# A minibinder against a Clostridium DUF4280 domain-containing protein

The binder covers a patch of strands and loops on a DUF4280 domain-containing protein from Clostridium. This surface presents an open strand edge, with leucine and other nonpolar side chains beside it and charged residues around them.

Target sequence: MAMTYVVDGAKIKCSKAIGESTLKKSDEWNLELHDKKMLTVADNKPDENVVPFKMCTSSKNPKVKESGNNQAPCKPVILKKWAKGKTDVYLKGELALNSECILSCMYGGIIKIIDDGQSE

Starting binder, 69 residues: QEIEYRIRGDILTITIPAKKETIEVPIRFDEKTGVLYVEAPKKNADVVLKAAAQMQEEKRPPVRVKINQ

Predicted structure:
């Protein structure tokens, strides 16, 4: 059981996307783990925290339906915090993001952490 | 779980009252940058990060944590 904490620069994959993407931490927080800012379950904002994937292939995405080739640039729609962040470490009241957490996009994509960002 | 911490010299002491446990980890304060460095073994990662988060809420210096594998 090798749950790890997730930091700025983590790599992610979406079940409805082509390619990998990354997470970013933009907020002020002077706590670093392995020289990178820790993320929380509240760090779920498109562009600010979740760098868009290259292409979305979800049939629930209207731009994919309009494309004629079943894919369109990723523009995630995220309304909920990361789930499964069950540690008791809190950063300004928000649960620290861990490698087992998942994030849901309204277009049906499930975003998972594939690298916690602590290496390099 | 609640923790308490104390810094004396180069030692961070973390007390976990509910378990009646005390953990000591080495620290280093870099006077040039104003940064507090903490290294801890993996088994203590959670309590060390809790203490570091409390330090930030209390406006103490920036904290950088390394977890040893």
């Amino acid at each position: 059981m090798a749950m790890t904490y997730v930091v700025d620069g983590a790599k992610i994959k979406c079940s409805k996307a082509i390619g990998e993407s990354t997470l970013k931490k933009s907020d002020e927080w002077n706590l670093e783990l392995h020289d990178k800012k820790m993320l929380t379950v509240a760090d779920n904002k498109p562009d600010e925290n979740v760098v868009p994937f290259k292409m979305c292939t979800s049939s629930k995405n209207p731009k994919v339906k309009e494309s004629g080739n079943n894919q369109a640039p990723c523009k995630p729609v995220i309304l909920k915090k990361w789930a499964k962040g069950k540690t008791d470490v809190y950063l300004k009241g928000e649960l620290a993001l861990n490698s087992e957490c998942i994030l849901s996009c309204m277009y049906g994509g499930i975003i998972k952490i594939i690298d916690d960002g602590q290496s390099e | 779980q609640e923790i308490e911490y104390r810094i004396r010299g180069d030692i961070l002491t973390i007390t976990i009252p509910a378990k009646k446990e005390t953990i000591e980890v080495p620290i280093r304060f870099d006077e040039k940058t104003g940064v507090l460095y903490v290294e801890a073994p993996k088994k203590n990662a959670d309590v060390v990060l809790k203490a570091a988060a409390q330090m930030q809420e209390e406006k103490r210096p920036p904290v950088r944590v390394k977890i040893n594998q």

Strand 5 of the binder pairs with that edge, Val63, Val65 and Ile67 making backbone hydrogen bonds to target Asn30, Glu32 and His34. Helix 1 lies alongside, resting Leu49 against target Tyr5 and Met38 and forming a salt bridge from Lys50 to target Asp88.

All structures and changes in binding described here are predicted, not measured. Each round mutates the template, the best design so far, and only an improvement replaces it.

## Round 1: p.Arg64Asp/p.Lys66Asn

Predicted binding after p.Arg64Asp/p.Lys66Asn is on par with that of the template. Binder position 64 trades a salt bridge with target Glu32 for hydrogen bonds to the backbone of target His34 and Asp35, while Asn66 bonds to the same histidine. Repulsion between Asp64 and the two target carboxylates may help cancel these gains.

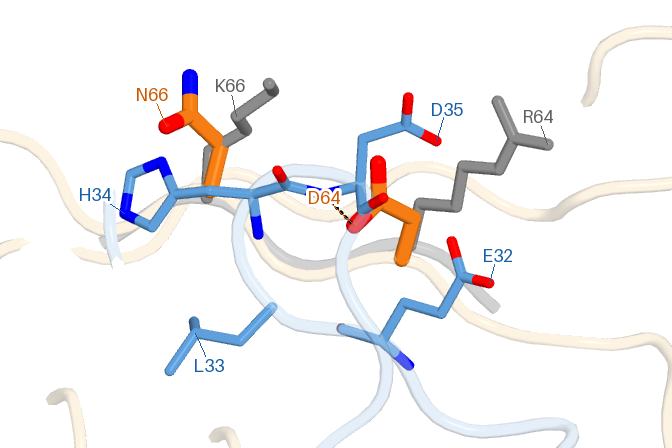
The p.Arg64Asp/p.Lys66Asn site, with old side chains in gray, new ones in orange and target Glu32, Leu33, His34 and Asp35 in blue. Dashes in these pictures mark polar contacts in a single prediction; a bond that most other predictions lack is treated as absent in the text.

## Round 2: p.Ala53Trp/p.Ile67Val

Computed affinity following p.Ala53Trp/p.Ile67Val decreases relative to the template. Binder Ala53 hardly reaches the target, whereas tryptophan lies against target Trp29, Leu31, Leu91 and Lys92. Val67 retains the backbone bond to target His34. The indole may crowd the helix, or the shorter valine may be at fault.

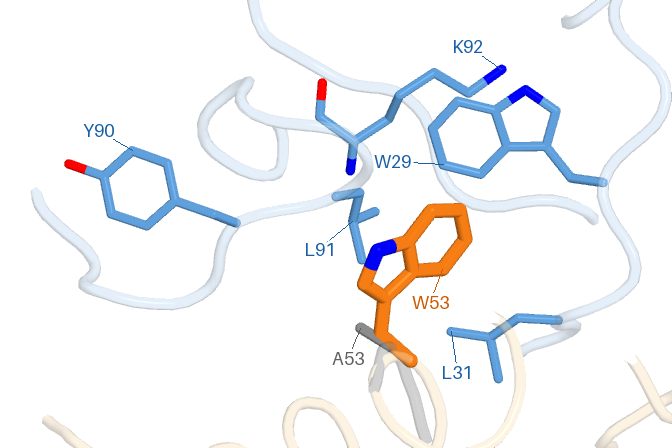
The p.Ala53Trp mutation beside target Trp29, Leu31, Leu91 and Lys92.

## Round 3: p.Ile11Arg

The modelled interaction of the p.Ile11Arg variant keeps the strength of the template. Neither residue at this position in binder strand 2 makes lasting contact with the target, which probably explains why the added charge matters so little.

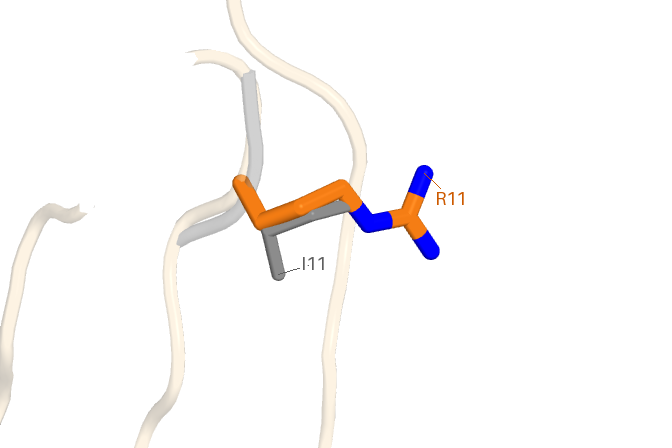
The p.Ile11Arg mutation, with no target residue near enough to be drawn.

## Round 4: p.Leu49Phe/p.Gln56Ile

With p.Leu49Phe/p.Gln56Ile, predicted binding comes out weaker than for the template. Both helix positions gain contacts: Phe49 adds target Leu33 to Tyr5 and Met38, and Ile56 adds target Leu31 to Asn30. Touching more residues need not mean fitting better, and the rigid ring may sit less comfortably than leucine, although either mutation could be responsible.

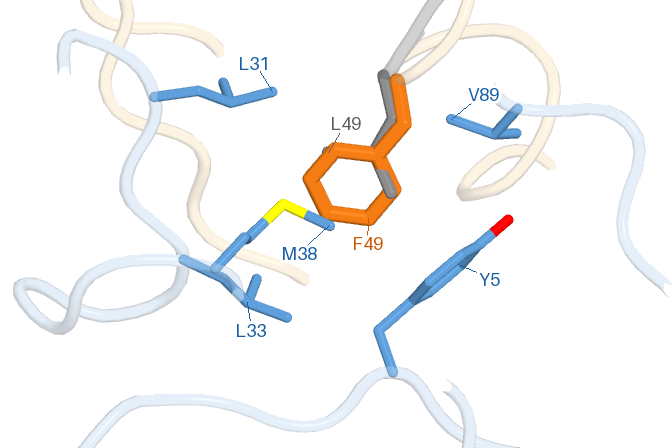
The p.Leu49Phe mutation among target Tyr5, Leu33, Met38 and Val89.

## Round 5: p.Ile67Gln

Binding after p.Ile67Gln is predicted to be worse than that of the template. In strand 5, glutamine keeps the backbone bond to target His34 and adds contact with target Leu33, so no lost contact explains the result. Placing a polar amide against a leucine may carry a desolvation cost.

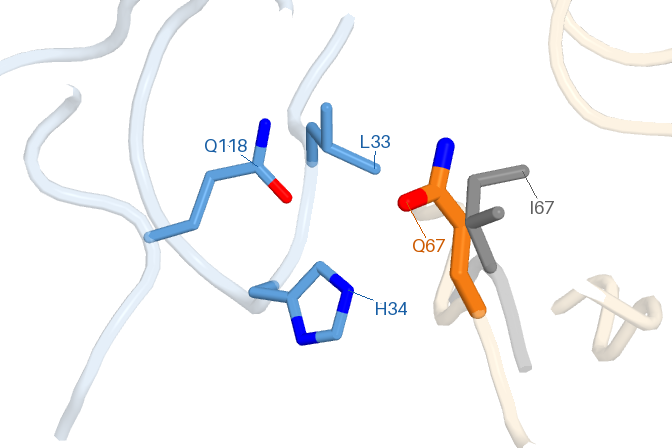
The p.Ile67Gln mutation near target Leu33, His34 and Gln118.

## Round 6: p.Gln56Val/p.Glu57Asp

Following p.Gln56Val/p.Glu57Asp, computed affinity increases over the template. On helix 1, Val56 reaches target Leu31 as well as Asn30, and Asp57 hydrogen bonds to the backbone of target Lys92, a residue that Glu57 only grazes. Binder Leu49 and Asp46 gain packing against target Leu33 and Tyr5, respectively, while Ala52 withdraws from target Leu31.

A compact nonpolar residue plausibly seats the helix better, though this round alone cannot divide the credit. Both mutations enter the template.

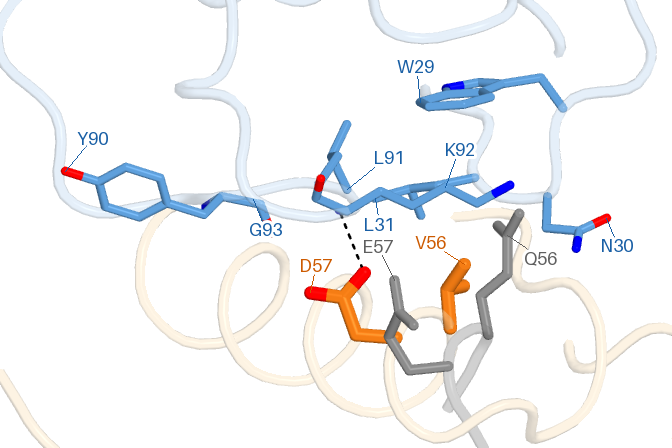
The p.Gln56Val/p.Glu57Asp pair facing target Asn30, Leu31, Leu91 and Lys92.

## Round 7: p.Val56Asp

The modelled interaction of the p.Val56Asp variant loses strength against the template. Aspartate forms a salt bridge with target Lys92 but gives up valine's packing against target Asn30 and Leu31, and binder Asp57 loses its hydrogen bond. An ion pair appears to be poor compensation for nonpolar contact here.

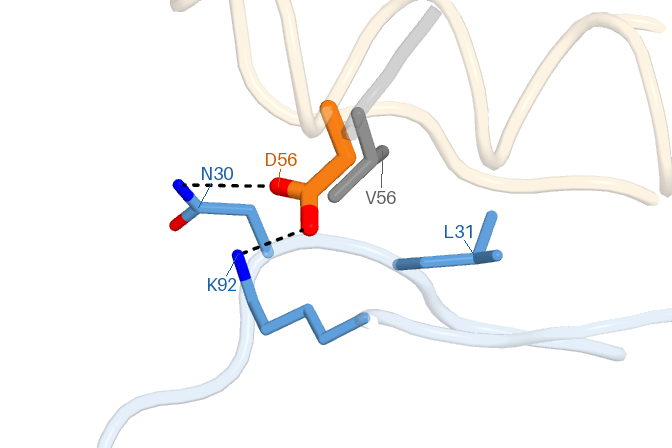
The p.Val56Asp mutation with target Asn30, Leu31 and Lys92.

## Round 8: p.Val63Glu/p.Arg64Leu

With p.Val63Glu/p.Arg64Leu, predicted binding comes out about equal to the template. The binder shifts, however, and neither mutated strand position stays in steady contact. Binder Val35 now meets target Asn30 and Glu32, and binder Leu36 pairs with the backbone of that asparagine. The tie therefore reflects a different arrangement and says little about tolerance in the original one. The template stands.

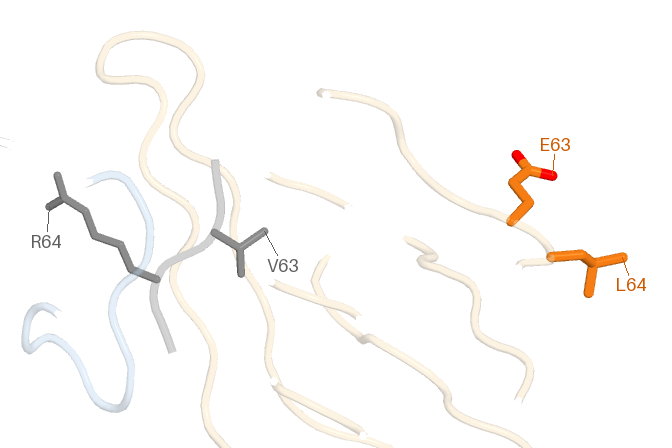
The p.Val63Glu/p.Arg64Leu site, with the old binder laid onto the new pose and no target residue close enough to draw.

## Round 9: p.Pro61Ile/p.Arg64Asn

Predicted binding after p.Pro61Ile/p.Arg64Asn is better than that of the template. Asn64 gives up the salt bridge to target Glu32 but still lies against it, and hydrogen bonds to both the backbone and side chain of target Asp35. A neutral amide may suit this acidic stretch by bonding without the repulsion that aspartate meets in round 1.

In the preceding loop, Ile61 only brushes target Asn30, but removing a proline could also matter. Both mutations are carried forward.

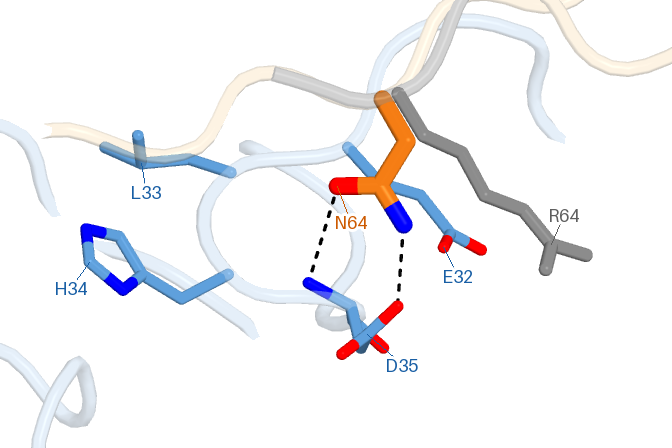
The p.Arg64Asn mutation opposite target Glu32, Leu33, His34 and Asp35.

## Round 10: p.Val63Pro/p.Asn64His

Computed affinity following p.Val63Pro/p.Asn64His falls far below that of the template. The variant cannot be placed reliably on the target, so its contacts are unknown. Proline lacks the amide hydrogen used in strand pairing and probably disrupts the bonds from Val63 to target Asn30 and Glu32. Replacing Asn64 may add to the damage.

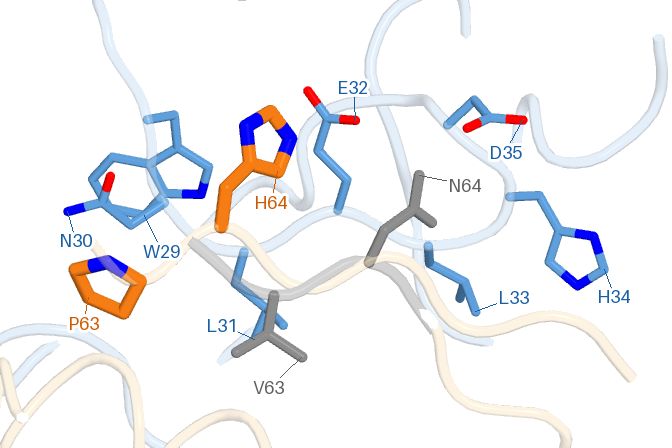
The p.Val63Pro/p.Asn64His variant laid onto the earlier design's pose, beside target Trp29 through Asp35.

## Round 11: p.Pro62Arg

The interaction made by the p.Pro62Arg variant is expected to keep the template's strength. At the start of strand 5, arginine rests against target Asn30, which proline scarcely reaches. This extra contact alone seems to be worth little, and proline stays.

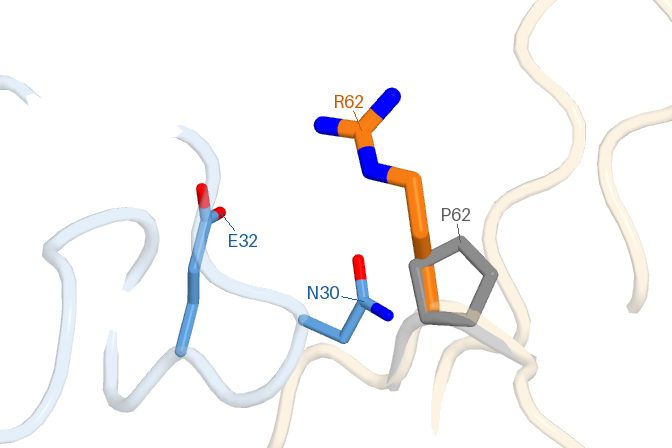
The p.Pro62Arg mutation near target Asn30 and Glu32.

## Round 12: p.Asp57Phe/p.Val65Tyr

With p.Asp57Phe/p.Val65Tyr, predicted binding comes out far weaker than for the template. Phe57 touches target Lys92 but cannot make aspartate's hydrogen bond. Tyr65 preserves the strand pairing and contact with target Leu33, yet binder Leu49 loses that leucine and Asn64 loses part of its hold on target Asp35. The larger residue at 65 may displace its neighbours, though the two mutations are not tested separately.

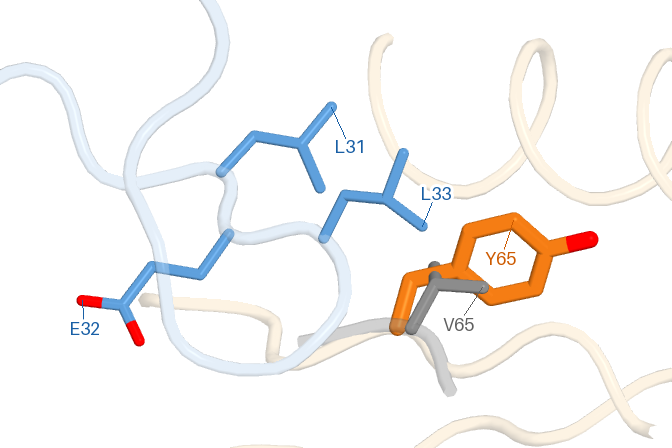
The p.Val65Tyr mutation against target Leu31, Glu32 and Leu33.

## Round 13: p.Asp46Trp/p.Val56Phe

Modelled binding after p.Asp46Trp/p.Val56Phe is worse than that of the template. Trp46 leans on target Asp88 in place of aspartate's hydrogen bond to target Tyr5. Phe56 spreads to target Trp29 and Lys92 but leaves Leu31, and binder Val63 loses its backbone bond to target Asn30. Added bulk on the helix may thus disturb the adjoining strand.

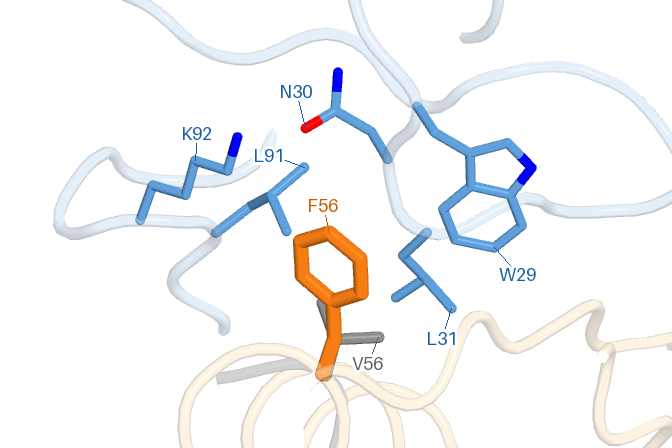
The p.Val56Phe mutation among target Trp29, Asn30, Leu31, Leu91 and Lys92.

## Round 14: p.Asp57Glu

Computed affinity following p.Asp57Glu is maintained at the template's level. Glutamate makes the same hydrogen bond to the backbone of target Lys92 and adds some packing there. Since this reverses half of round 6 without evident cost, Val56 is the likelier source of that gain. Asp57 remains.

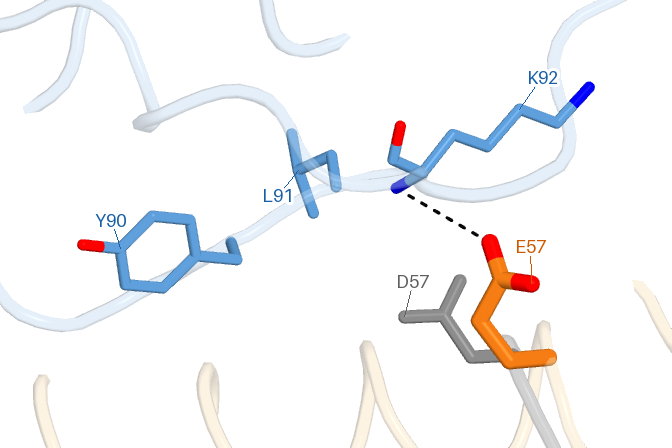
The p.Asp57Glu mutation beside target Tyr90, Leu91 and Lys92.

## Round 15: p.Pro62His

The predicted interaction of the p.Pro62His variant gains strength over the template. Where proline only skims target Asn30, histidine lies against both Asn30 and Glu32 and hydrogen bonds to the latter. Binder Lys66 also regains contact with target His34. Arginine at 62 reaches only the asparagine and brings no benefit, so engaging target Glu32 probably makes the difference. His62 joins the template.

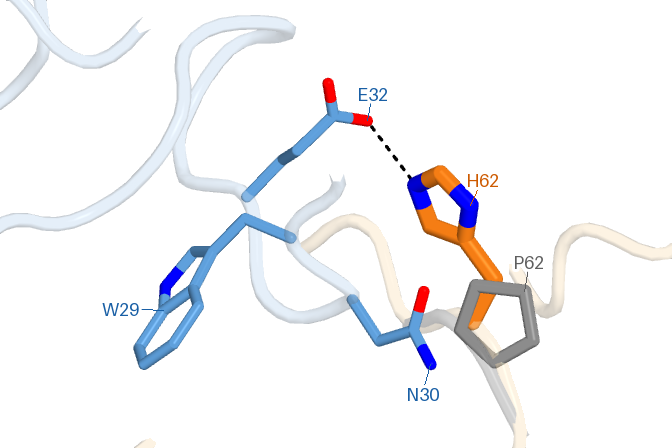
The p.Pro62His mutation with target Trp29, Asn30 and Glu32.

## Round 16: p.Leu49Phe/p.Ala52Met

With p.Leu49Phe/p.Ala52Met, computed binding comes out weaker than for the template. Like leucine, Phe49 meets target Tyr5, Leu33, Met38 and Val89, while Met52, like alanine, hardly reaches target Leu31. Elsewhere, binder Gln1 loses its hydrogen bond to target Asp88, and Asp46 and Val56 lose packing against target Tyr5 and Leu31, respectively. The extra volume seems to unseat the helix without finding new partners.

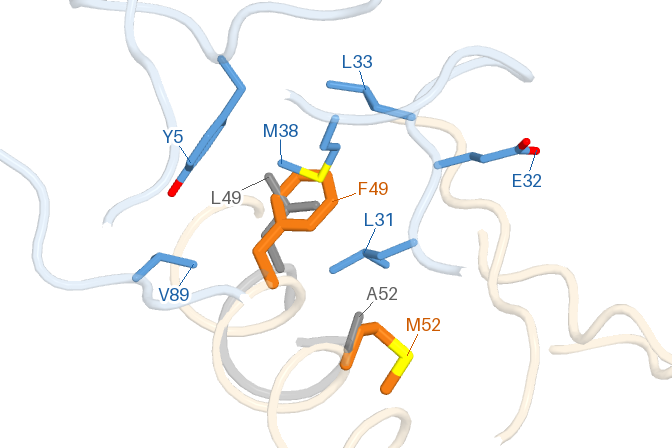
The p.Leu49Phe/p.Ala52Met pair near target Tyr5, Leu31, Leu33, Met38 and Val89.

## The resulting design

The best design is that of round 15, carrying p.Gln56Val/p.Glu57Asp/p.Pro61Ile/p.Pro62His/p.Arg64Asn. It is predicted to bind far better than the starting binder, and its interface is modelled with confidence.

Final sequence: QEIEYRIRGDILTITIPAKKETIEVPIRFDEKTGVLYVEAPKKNADVVLKAAAQMVDEKRIHVNVKINQ

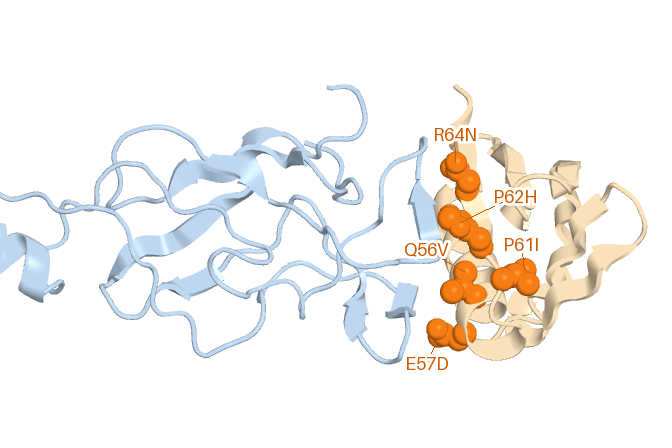
The whole final complex, with the target in pale blue, the binder in pale orange and side chains that differ from the start as orange spheres.

## What this target wants from a binder

The predictions favor a binder strand paired with the target from Asn30 to His34. Val63, Val65 and Ile67 supply backbone hydrogen bonds and cover target Leu31 and Leu33 with branched aliphatic side chains. The alternate positions are polar, with His62 bonding to target Glu32, and Asn64 and Lys66 engaging target Asp35. Of these three, only His62 has its benefit isolated by a single mutation.

On the helix, the favored arrangement puts leucine at 49 against target Tyr5, Leu33, Met38 and Val89, and a compact nonpolar residue at 56 against target Leu31 and Leu91. Around them, binder Asp46 bonds to target Tyr5, Lys50 pairs with target Asp88, and either acidic residue at 57 reaches the backbone of target Lys92.

The predictions disfavor aspartate at binder position 56 and glutamine at 67. On the less direct evidence of paired mutations, they also argue against proline at 63 and aromatic residues at 65 or along the contact face of the helix, where a larger side chain often touches more of the target while predicted binding weakens.